Student: The target is a DUF1850 domain-containing protein from Spiribacter salinus, possibly just one domain of it.

Target sequence: MLGAVMALAFTAPAHSLGLEVREARTSERLDCLPLSDRAFSLTFIHSVSQTPVEDVYTLEGEGSERQLVQTAEHFVTHGQGLPSMEDEPGLSRLEHTDTGFVAHMRRPISKLIIRAHPDFDNTLRADGRRIDLTNWPDRALRIEPVGDCKSNR

Starting minibinder sequence: MKRLYAVIAQVFTPDGDLIRTIFKLPENEPVAFYDEDGNLLFEVIIDDDKLYYYTAGGNRVRIRYFRID

This is the structural model for those sequences.
């Protein structure tokens, strides 16, 4: 009775998580952002107004059940078109802050698509790491969870 | 002498996708946005500091805008 069964017990998949950035039409892999705590944000700012917006997401579930969930949007009071409870899917609360608002939500997202613009500093962020999405201006970028960023293509 | 705006849009598709786009829009110049398959998502125009939009295919859109010139 040799240990052939024992060899299979030690081939567990990698457990590190990441966010892959792909060109949405071609599926070309452009970059990947490692995730340590299953949370990330997308920020952008208008260069003239210096008015930041931050969209906050979490990852829920495992494997093929992995799902992006938007949980908040932080913004300064600027421009027109504030969110309302009746007009926006998953919006649960609009909180006032000293400089603006926080929209609280639970919005499951099937696919997250970003079009970056060089004047708006679109940045994907997690735990002090970042990807500058303006490296690919005028493209549709798909942001999706993966089990491991360590692919060598 | 056209005014110029920054437009920040979120498109919520019936399939649960979120498409986030930001762009510059001169007044009185309409822009249409399409998905990767060529389906219309929404159209937008700004006239006299007011934004008007149309959505297609059961999409919903949230749009914020402000003048930048």
């Amino acid at each position: 009775m040799l240990g052939a069964v024992m060899a299979l017990a030690f081939t567990a998949p990698a457990h590190s998580l990441g966010l892959e950035v792909r060109e949405a039409r071609t599926s070309e892999r452009l970059d990947c952002l490692p995730l340590s705590d299953r949370a990330f944000s997308l920020t952008f700012i208008h260069s003239v107004s210096q008015t930041p917006v931050e969209d906050v997401y979490t990852l829920e579930g495992e494997g093929s059940e992995r799902q992006l969930v938007q949980t908040a949007e932080h913004f300064v009071t600027h421009g027109q078109g504030l969110p309302s409870m009746e007009d926006e899917p998953g919006l649960s609360r609009l909180e006032h802050t000293d400089t603006g608002f926080v929209a609280h939500m639970r919005r499951p997202i099937s696919k997250l698509i970003i079009r970056a613009h060089p004047d708006f500093d679109n940045t994907l962020r997690a735990d002090g790491r970042r990807i500058d999405l303006t490296n690919w201006p005028d493209r549709a970028l798909r942001i999706e969870p993966v089990g491991d960023c360590k692919s060598n293509r | 002498m056209k005014r110029l705006y920054a437009v920040i849009a979120q498109v919520f598709t019936p399939d649960g996708d979120l498409i986030r786009t930001i762009f510059k829009l001169p007044e009185n110049e309409p822009v249409a946005f399409y998905d990767e398959d060529g389906n219309l998502l929404f159209e937008v125009i700004i006239d006299d500091d007011k934004l008007y939009y149309y959505t297609a295919g059961g999409n919903r859109v949230r749009i914020r805008y402000f003048r930048i010139d």

Where is the site?

Tutor: The binder's second strand pairs with the target's backbone from Ser110 to Arg115, and its side chains reach neighbouring target residues such as Phe44, Tyr57 and Phe120. The structures are modelled, so every effect on binding is a prediction. Each trial mutates the binder and is compared with the parent sequence, the best design so far.

Student: We are choosing designs to keep, so should glutamate in place of Asp17 bind worse than the parent sequence?

Tutor: Yes, it should bind far worse. Asp17 forms a salt bridge with target Lys111 and hydrogen-bonds to its backbone. Glutamate keeps the charge, yet gives no reliable bound structure. Its extra length may spoil that geometry.

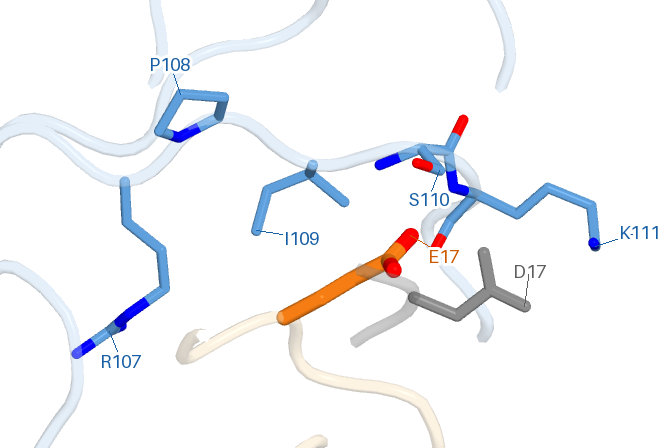
Glutamate (orange) in place of Asp17 (gray), overlaid on the parent pose near target Ser110 and Lys111 (blue). These views use one predicted model apiece and draw its polar contacts as dashes; some don't hold up in repeat predictions, and the text doesn't count them.

Student: Does arginine in place of Ile63 leave affinity intact?

Tutor: No, predicted affinity drops sharply. Ile63 only grazes target Gln80 and Gly81, so its contacts hardly explain why the variant finds no convincing pose. Perhaps the binder's own fold needs a hydrophobic residue here.

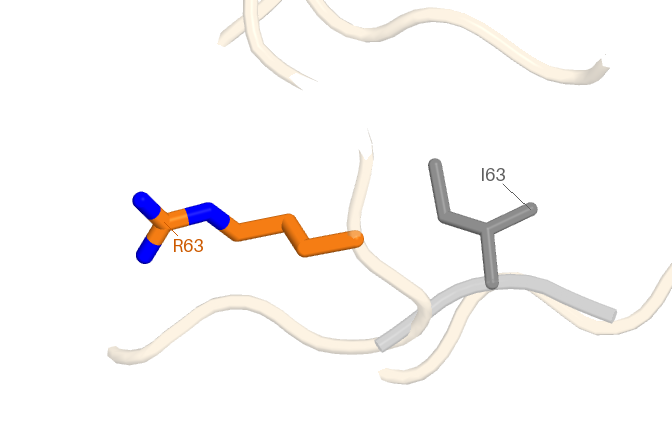
Arginine in place of Ile63, overlaid on the parent pose, with no target residue close enough to draw.

Student: Is this combination favourable or unfavourable: valine in place of Ile8, phenylalanine for Leu18, tyrosine for Phe66 and leucine for Ile68?

Tutor: Strongly unfavourable in the prediction, with no dependable pose. In the parent, Ile8 meets target Phe44, Leu18 nestles among Tyr57, Ile109 and Leu112, and Phe66 and Ile68 touch His46. No single mutation can be blamed.

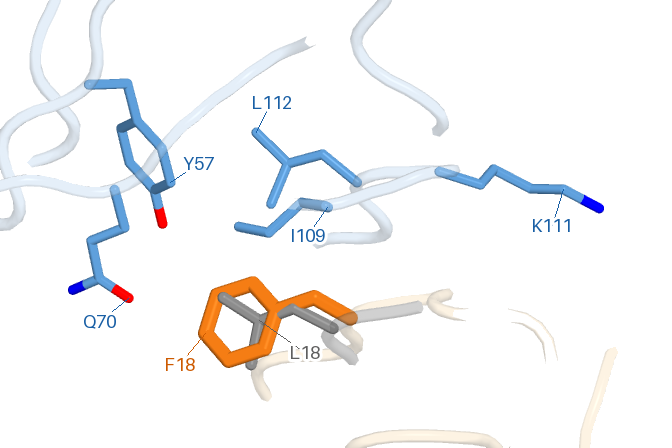
Phenylalanine in place of Leu18, with target Tyr57, Ile109 and Leu112.

Student: Should isoleucine in place of Phe23 bind worse than the parent?

Tutor: Yes, it is expected to bind worse. Both side chains just brush target His117, while binder Arg62 loses contact with target Pro83. Those contacts offer little explanation.

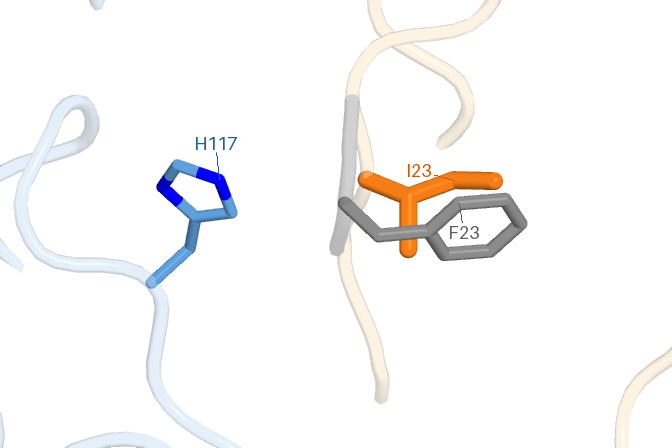
Isoleucine in place of Phe23, beside target His117.

Student: Does affinity survive tryptophan in place of Gln10, phenylalanine for both Leu18 and Ile22, and histidine for Phe23?

Tutor: No, computed affinity falls steeply, and the placement becomes uncertain. Gln10 and Phe23 have only marginal contacts, but Leu18 and Ile22 sit against hydrophobic target residues, Ile22 against Phe44 and Phe120. The added rings may crowd the interface, though their effects cannot be separated.

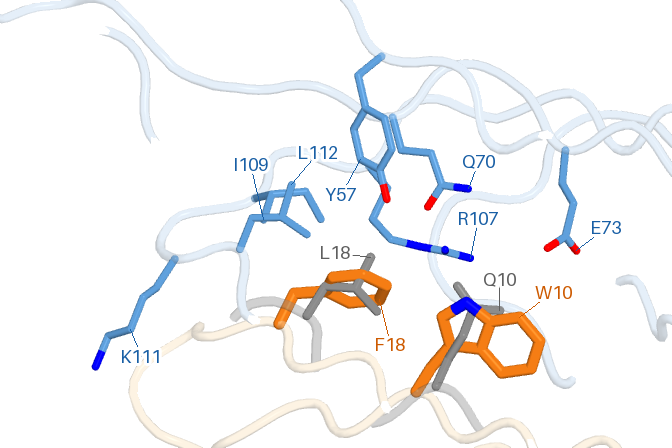
Phenylalanine in place of Leu18 and tryptophan for Gln10, near target Tyr57, Glu73 and Leu112.

Student: How would you class methionine in place of Phe12, leucine for both Ile22 and Phe23, and arginine for Phe66?

Tutor: The set looks neutral in the prediction, although the pose shifts. Met12 keeps target Arg107 but loses Pro89. Leu22 retains Phe44 and Phe120 and adds a backbone hydrogen bond with Arg115. Arg66 leaves target His46 and His78 for hydrogen bonds to the backbone of Ser47 and Val48. Gains and losses may cancel.

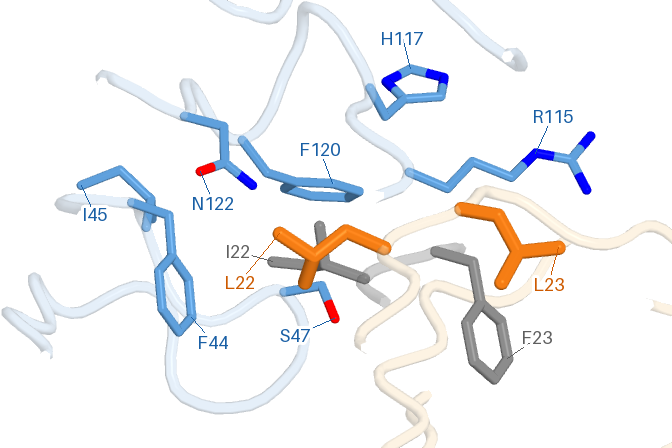
Leucine in place of Ile22 and Phe23, with target Phe44, Arg115, His117 and Phe120.

Student: Should leucine in place of Phe23, alone, weaken binding?

Tutor: No, it should bind about as well as the parent. Leucine lightly touches target His117 and now Phe120. The ring seems dispensable, so isoleucine's problem may be its branching next to the backbone.

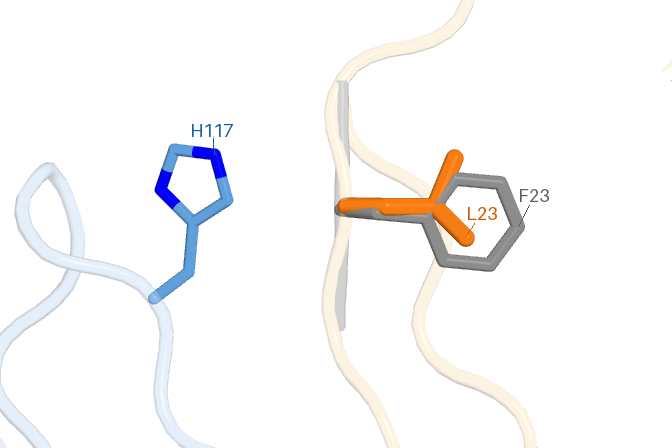
Leucine in place of Phe23, beside target His117.

Student: Does isoleucine in place of Leu18 preserve affinity?

Tutor: No, predicted affinity drops greatly, and no trustworthy pose emerges. Leu18 fits against target Tyr57, Ile109 and Leu112 while its backbone bonds with Lys111 and Ile113. Isoleucine is equally large and similarly hydrophobic, so shape probably matters here.

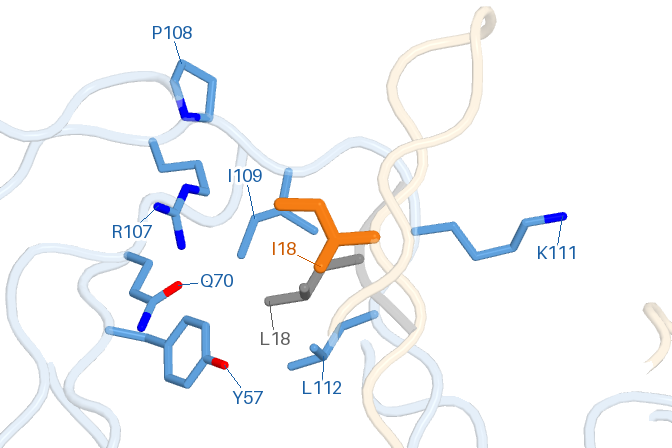
Isoleucine in place of Leu18, with target Tyr57, Ile109 and Leu112.

Student: Is leucine in place of Phe33 favourable or unfavourable?

Tutor: Favourable by prediction, so it enters the parent sequence. Neither residue touches the target consistently. Binder Gln10 gains a hydrogen bond to target Glu73, but that also appears in the neutral Leu23 variant. The benefit may come from packing within the binder.

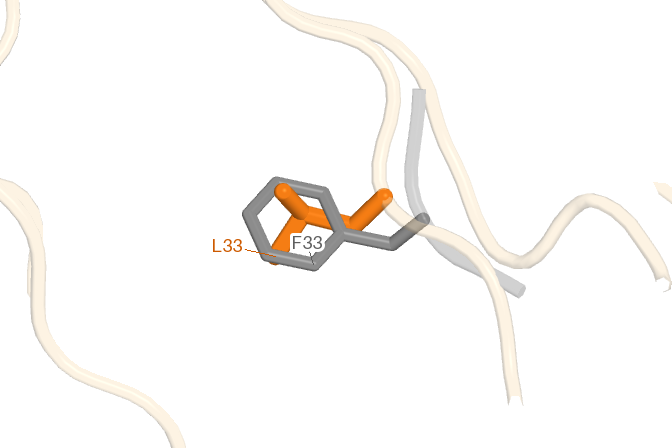
Leucine in place of Phe33, with no target residue close enough to draw.

Student: Should valine in place of Leu41 bind worse than this new parent?

Tutor: Yes, modelled binding is weaker. The shorter valine loses a glancing contact with target Arg115, and binder Tyr65 hydrogen-bonds less extensively with target Gln80. The effect may be largely indirect.

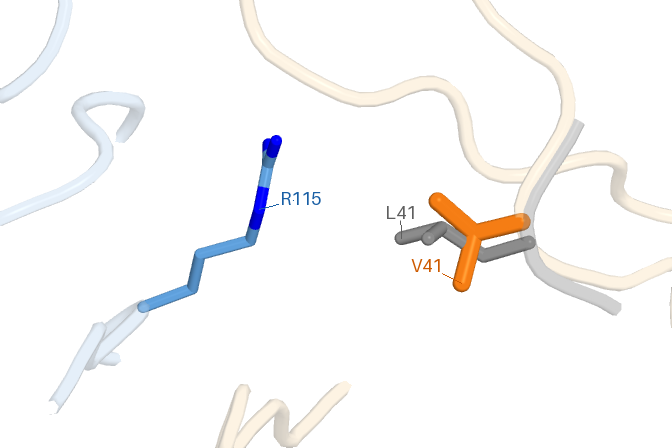
Valine in place of Leu41, near target Arg115.

Student: Does asparagine in place of Lys24 leave affinity intact?

Tutor: No, a large drop is predicted, with no settled pose. Lys24 lies along target His117 and Phe120 and forms a salt bridge with Asp119. Asparagine probably lacks the reach and charge needed.

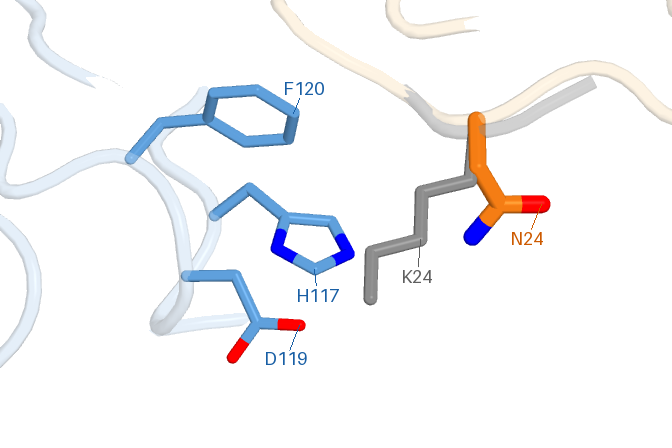
Asparagine in place of Lys24, overlaid on the parent pose near target His117, Asp119 and Phe120.

Student: Is arginine in place of Leu18 helpful or harmful?

Tutor: Very harmful to predicted binding. Arginine keeps the backbone pairing and hydrogen-bonds to target Tyr57 and Gln70, but brings positive charge close to Arg107. Repulsion and a poorer fit in this hydrophobic spot probably outweigh the new bonds.

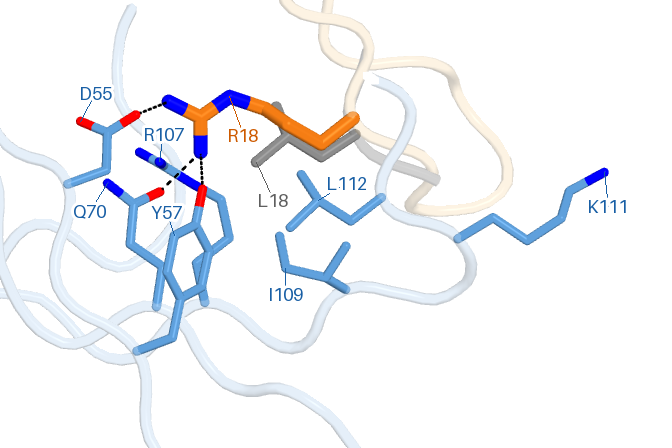
Arginine in place of Leu18, with target Tyr57, Gln70 and Arg107.

Student: Should a variant with isoleucine in place of Arg20, threonine for Ile22, leucine for Phe23 and lysine for Arg62 bind worse?

Tutor: No, it should bind better, and all four mutations carry forward. Ile20 gives up salt bridges with target Asp55 and Glu73 but still rests on Phe44 and Ile114. Thr22 keeps Phe44 and Phe120 and adds hydrogen bonds to Asn122 and the backbone of Arg115 and His117. Lys62 preserves the salt bridges with Glu73 and Glu88, and Leu23 remains peripheral. Hydrophobic packing beside a well-placed hydroxyl could explain the gain, but no mutation earns individual credit.

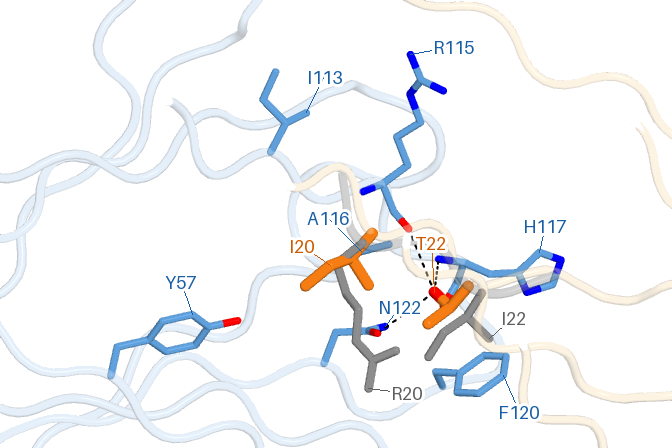
Isoleucine in place of Arg20 and threonine for Ile22, with target Ile113, Arg115, His117 and Asn122.

Student: Does tyrosine in place of Arg60 maintain that affinity?

Tutor: Yes, predicted affinity holds, and the parent stays. Arg60 touches target Pro89, and tyrosine extends that contact to Asp87 and Glu88. Apparently this loop does not require a positive charge here.

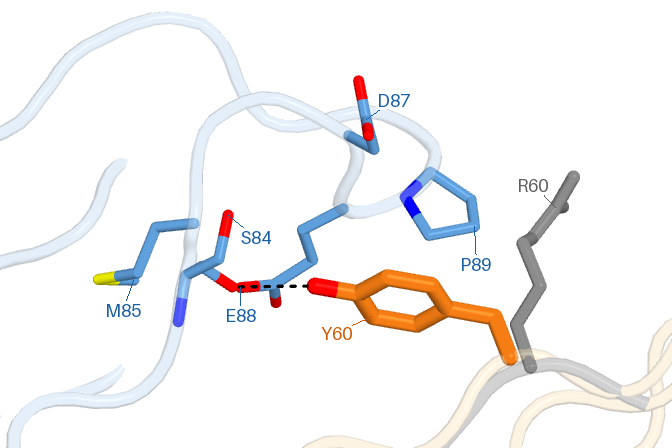
Tyrosine in place of Arg60, with target Asp87, Glu88 and Pro89.

Student: Is it favourable to put leucine in place of Val7, valine for Ile8, isoleucine for Thr21 and tryptophan for Phe66?

Tutor: It is computed to be neutral, so the parent remains. Leu7 has no lasting target contact, and Ile21 keeps target Arg115. Val8 moves from Val53 and Phe120 to Phe44 and Ile45, while Trp66 trades Ser49, Thr51 and Gly79 for Ile45. This surface seems to accept different packing arrangements.

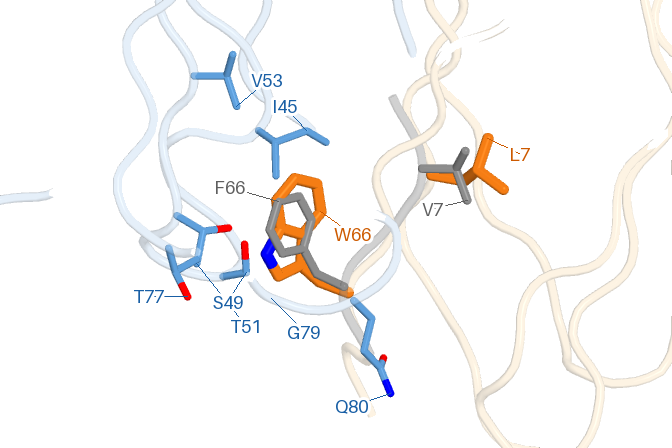
Tryptophan in place of Phe66 and leucine for Val7, near target Ile45, Ser49, Thr51 and Gly79.

Student: Should valine in place of Ile19 bind worse?

Tutor: No, about the same is expected, and the parent is kept. Both lean on target Ile113, so the extra carbon seems unnecessary.

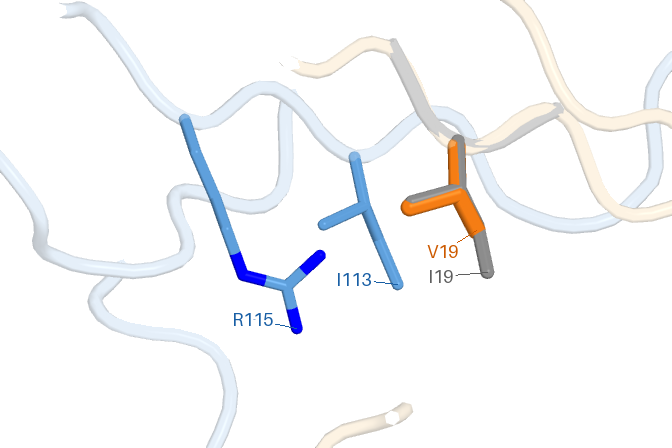
Valine in place of Ile19, with target Ile113 and Arg115.

Student: Is affinity intact with histidine in place of both Asp17 and Phe66, tyrosine for Ile20 and valine for Lys62?

Tutor: No, predicted affinity plunges. Tyr20 gains hydrogen bonds to target Asp55, Tyr57 and Gln70, and His66 bonds to Ser49. But His17 loses the salt bridge and hydrogen bond with Lys111, Val62 loses the salt bridges with Glu73 and Glu88, and binder Thr22 loses backbone pairing with Arg115. These losses may dominate, though the cause is not isolated.

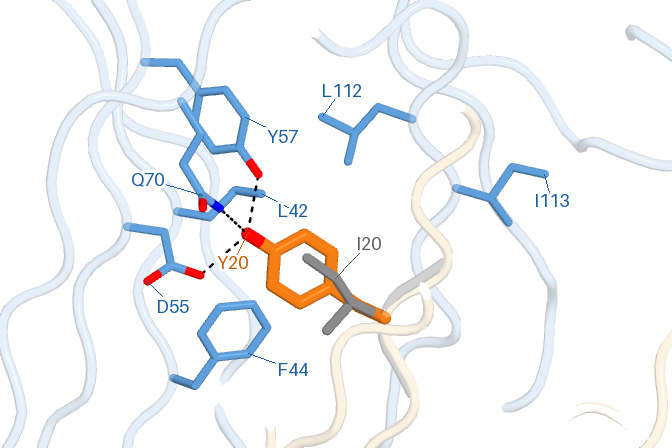
Tyrosine in place of Ile20, with target Phe44, Asp55, Tyr57 and Gln70.

Student: Is arginine in place of Lys24 favourable or unfavourable?

Tutor: Neither; it looks neutral in the prediction. Arginine still touches target His117 but lacks the salt bridge with Asp119. Given the asparagine result, length or positive charge may matter more than that particular bond.

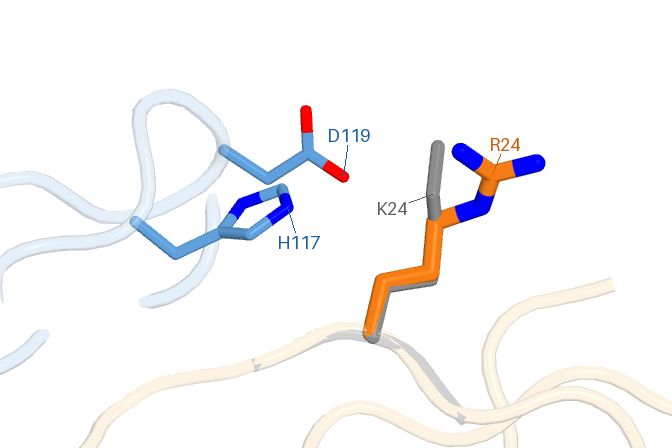
Arginine in place of Lys24, with target His117 and Asp119.

Student: Which design is best overall?

Tutor: The one carrying Ile20, Thr22, Leu23, Leu33 and Lys62. Its modelled interface is confident, and it is predicted to bind far better than the start.

Final sequence: MKRLYAVIAQVFTPDGDLIITTLKLPENEPVALYDEDGNLLFEVIIDDDKLYYYTAGGNRVKIRYFRID

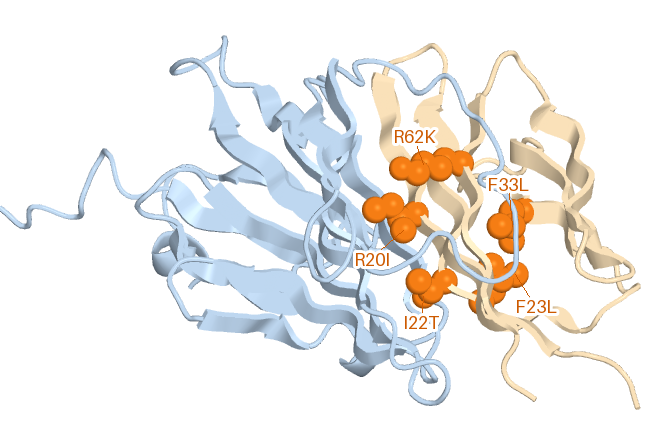
The final complex, with the target pale blue, the binder pale orange and side chains differing from the start as orange spheres.

Student: What does this target want from a binder?

Tutor: The predictions favor a strand paired along target Ser110 to Arg115, with closely fitted side chains. They favor binder Asp17 against target Lys111, Leu18 against Tyr57, Ile109 and Leu112, and a long, positive residue at binder position 24 near His117 and Asp119. As a group, they favor hydrophobic Ile20 on target Phe44 and Ile114, hydrogen-bonding Thr22 near Asn122, and positive Lys62 by Glu73 and Glu88. Binder positions 19 and 60 look more forgiving.

Away from the main contacts, they favor leucine at binder positions 33 and 41 and isoleucine at 63. They argue against lengthening Asp17, reshaping or charging Leu18, isoleucine at 23, asparagine at 24, valine at 41 and arginine at 63.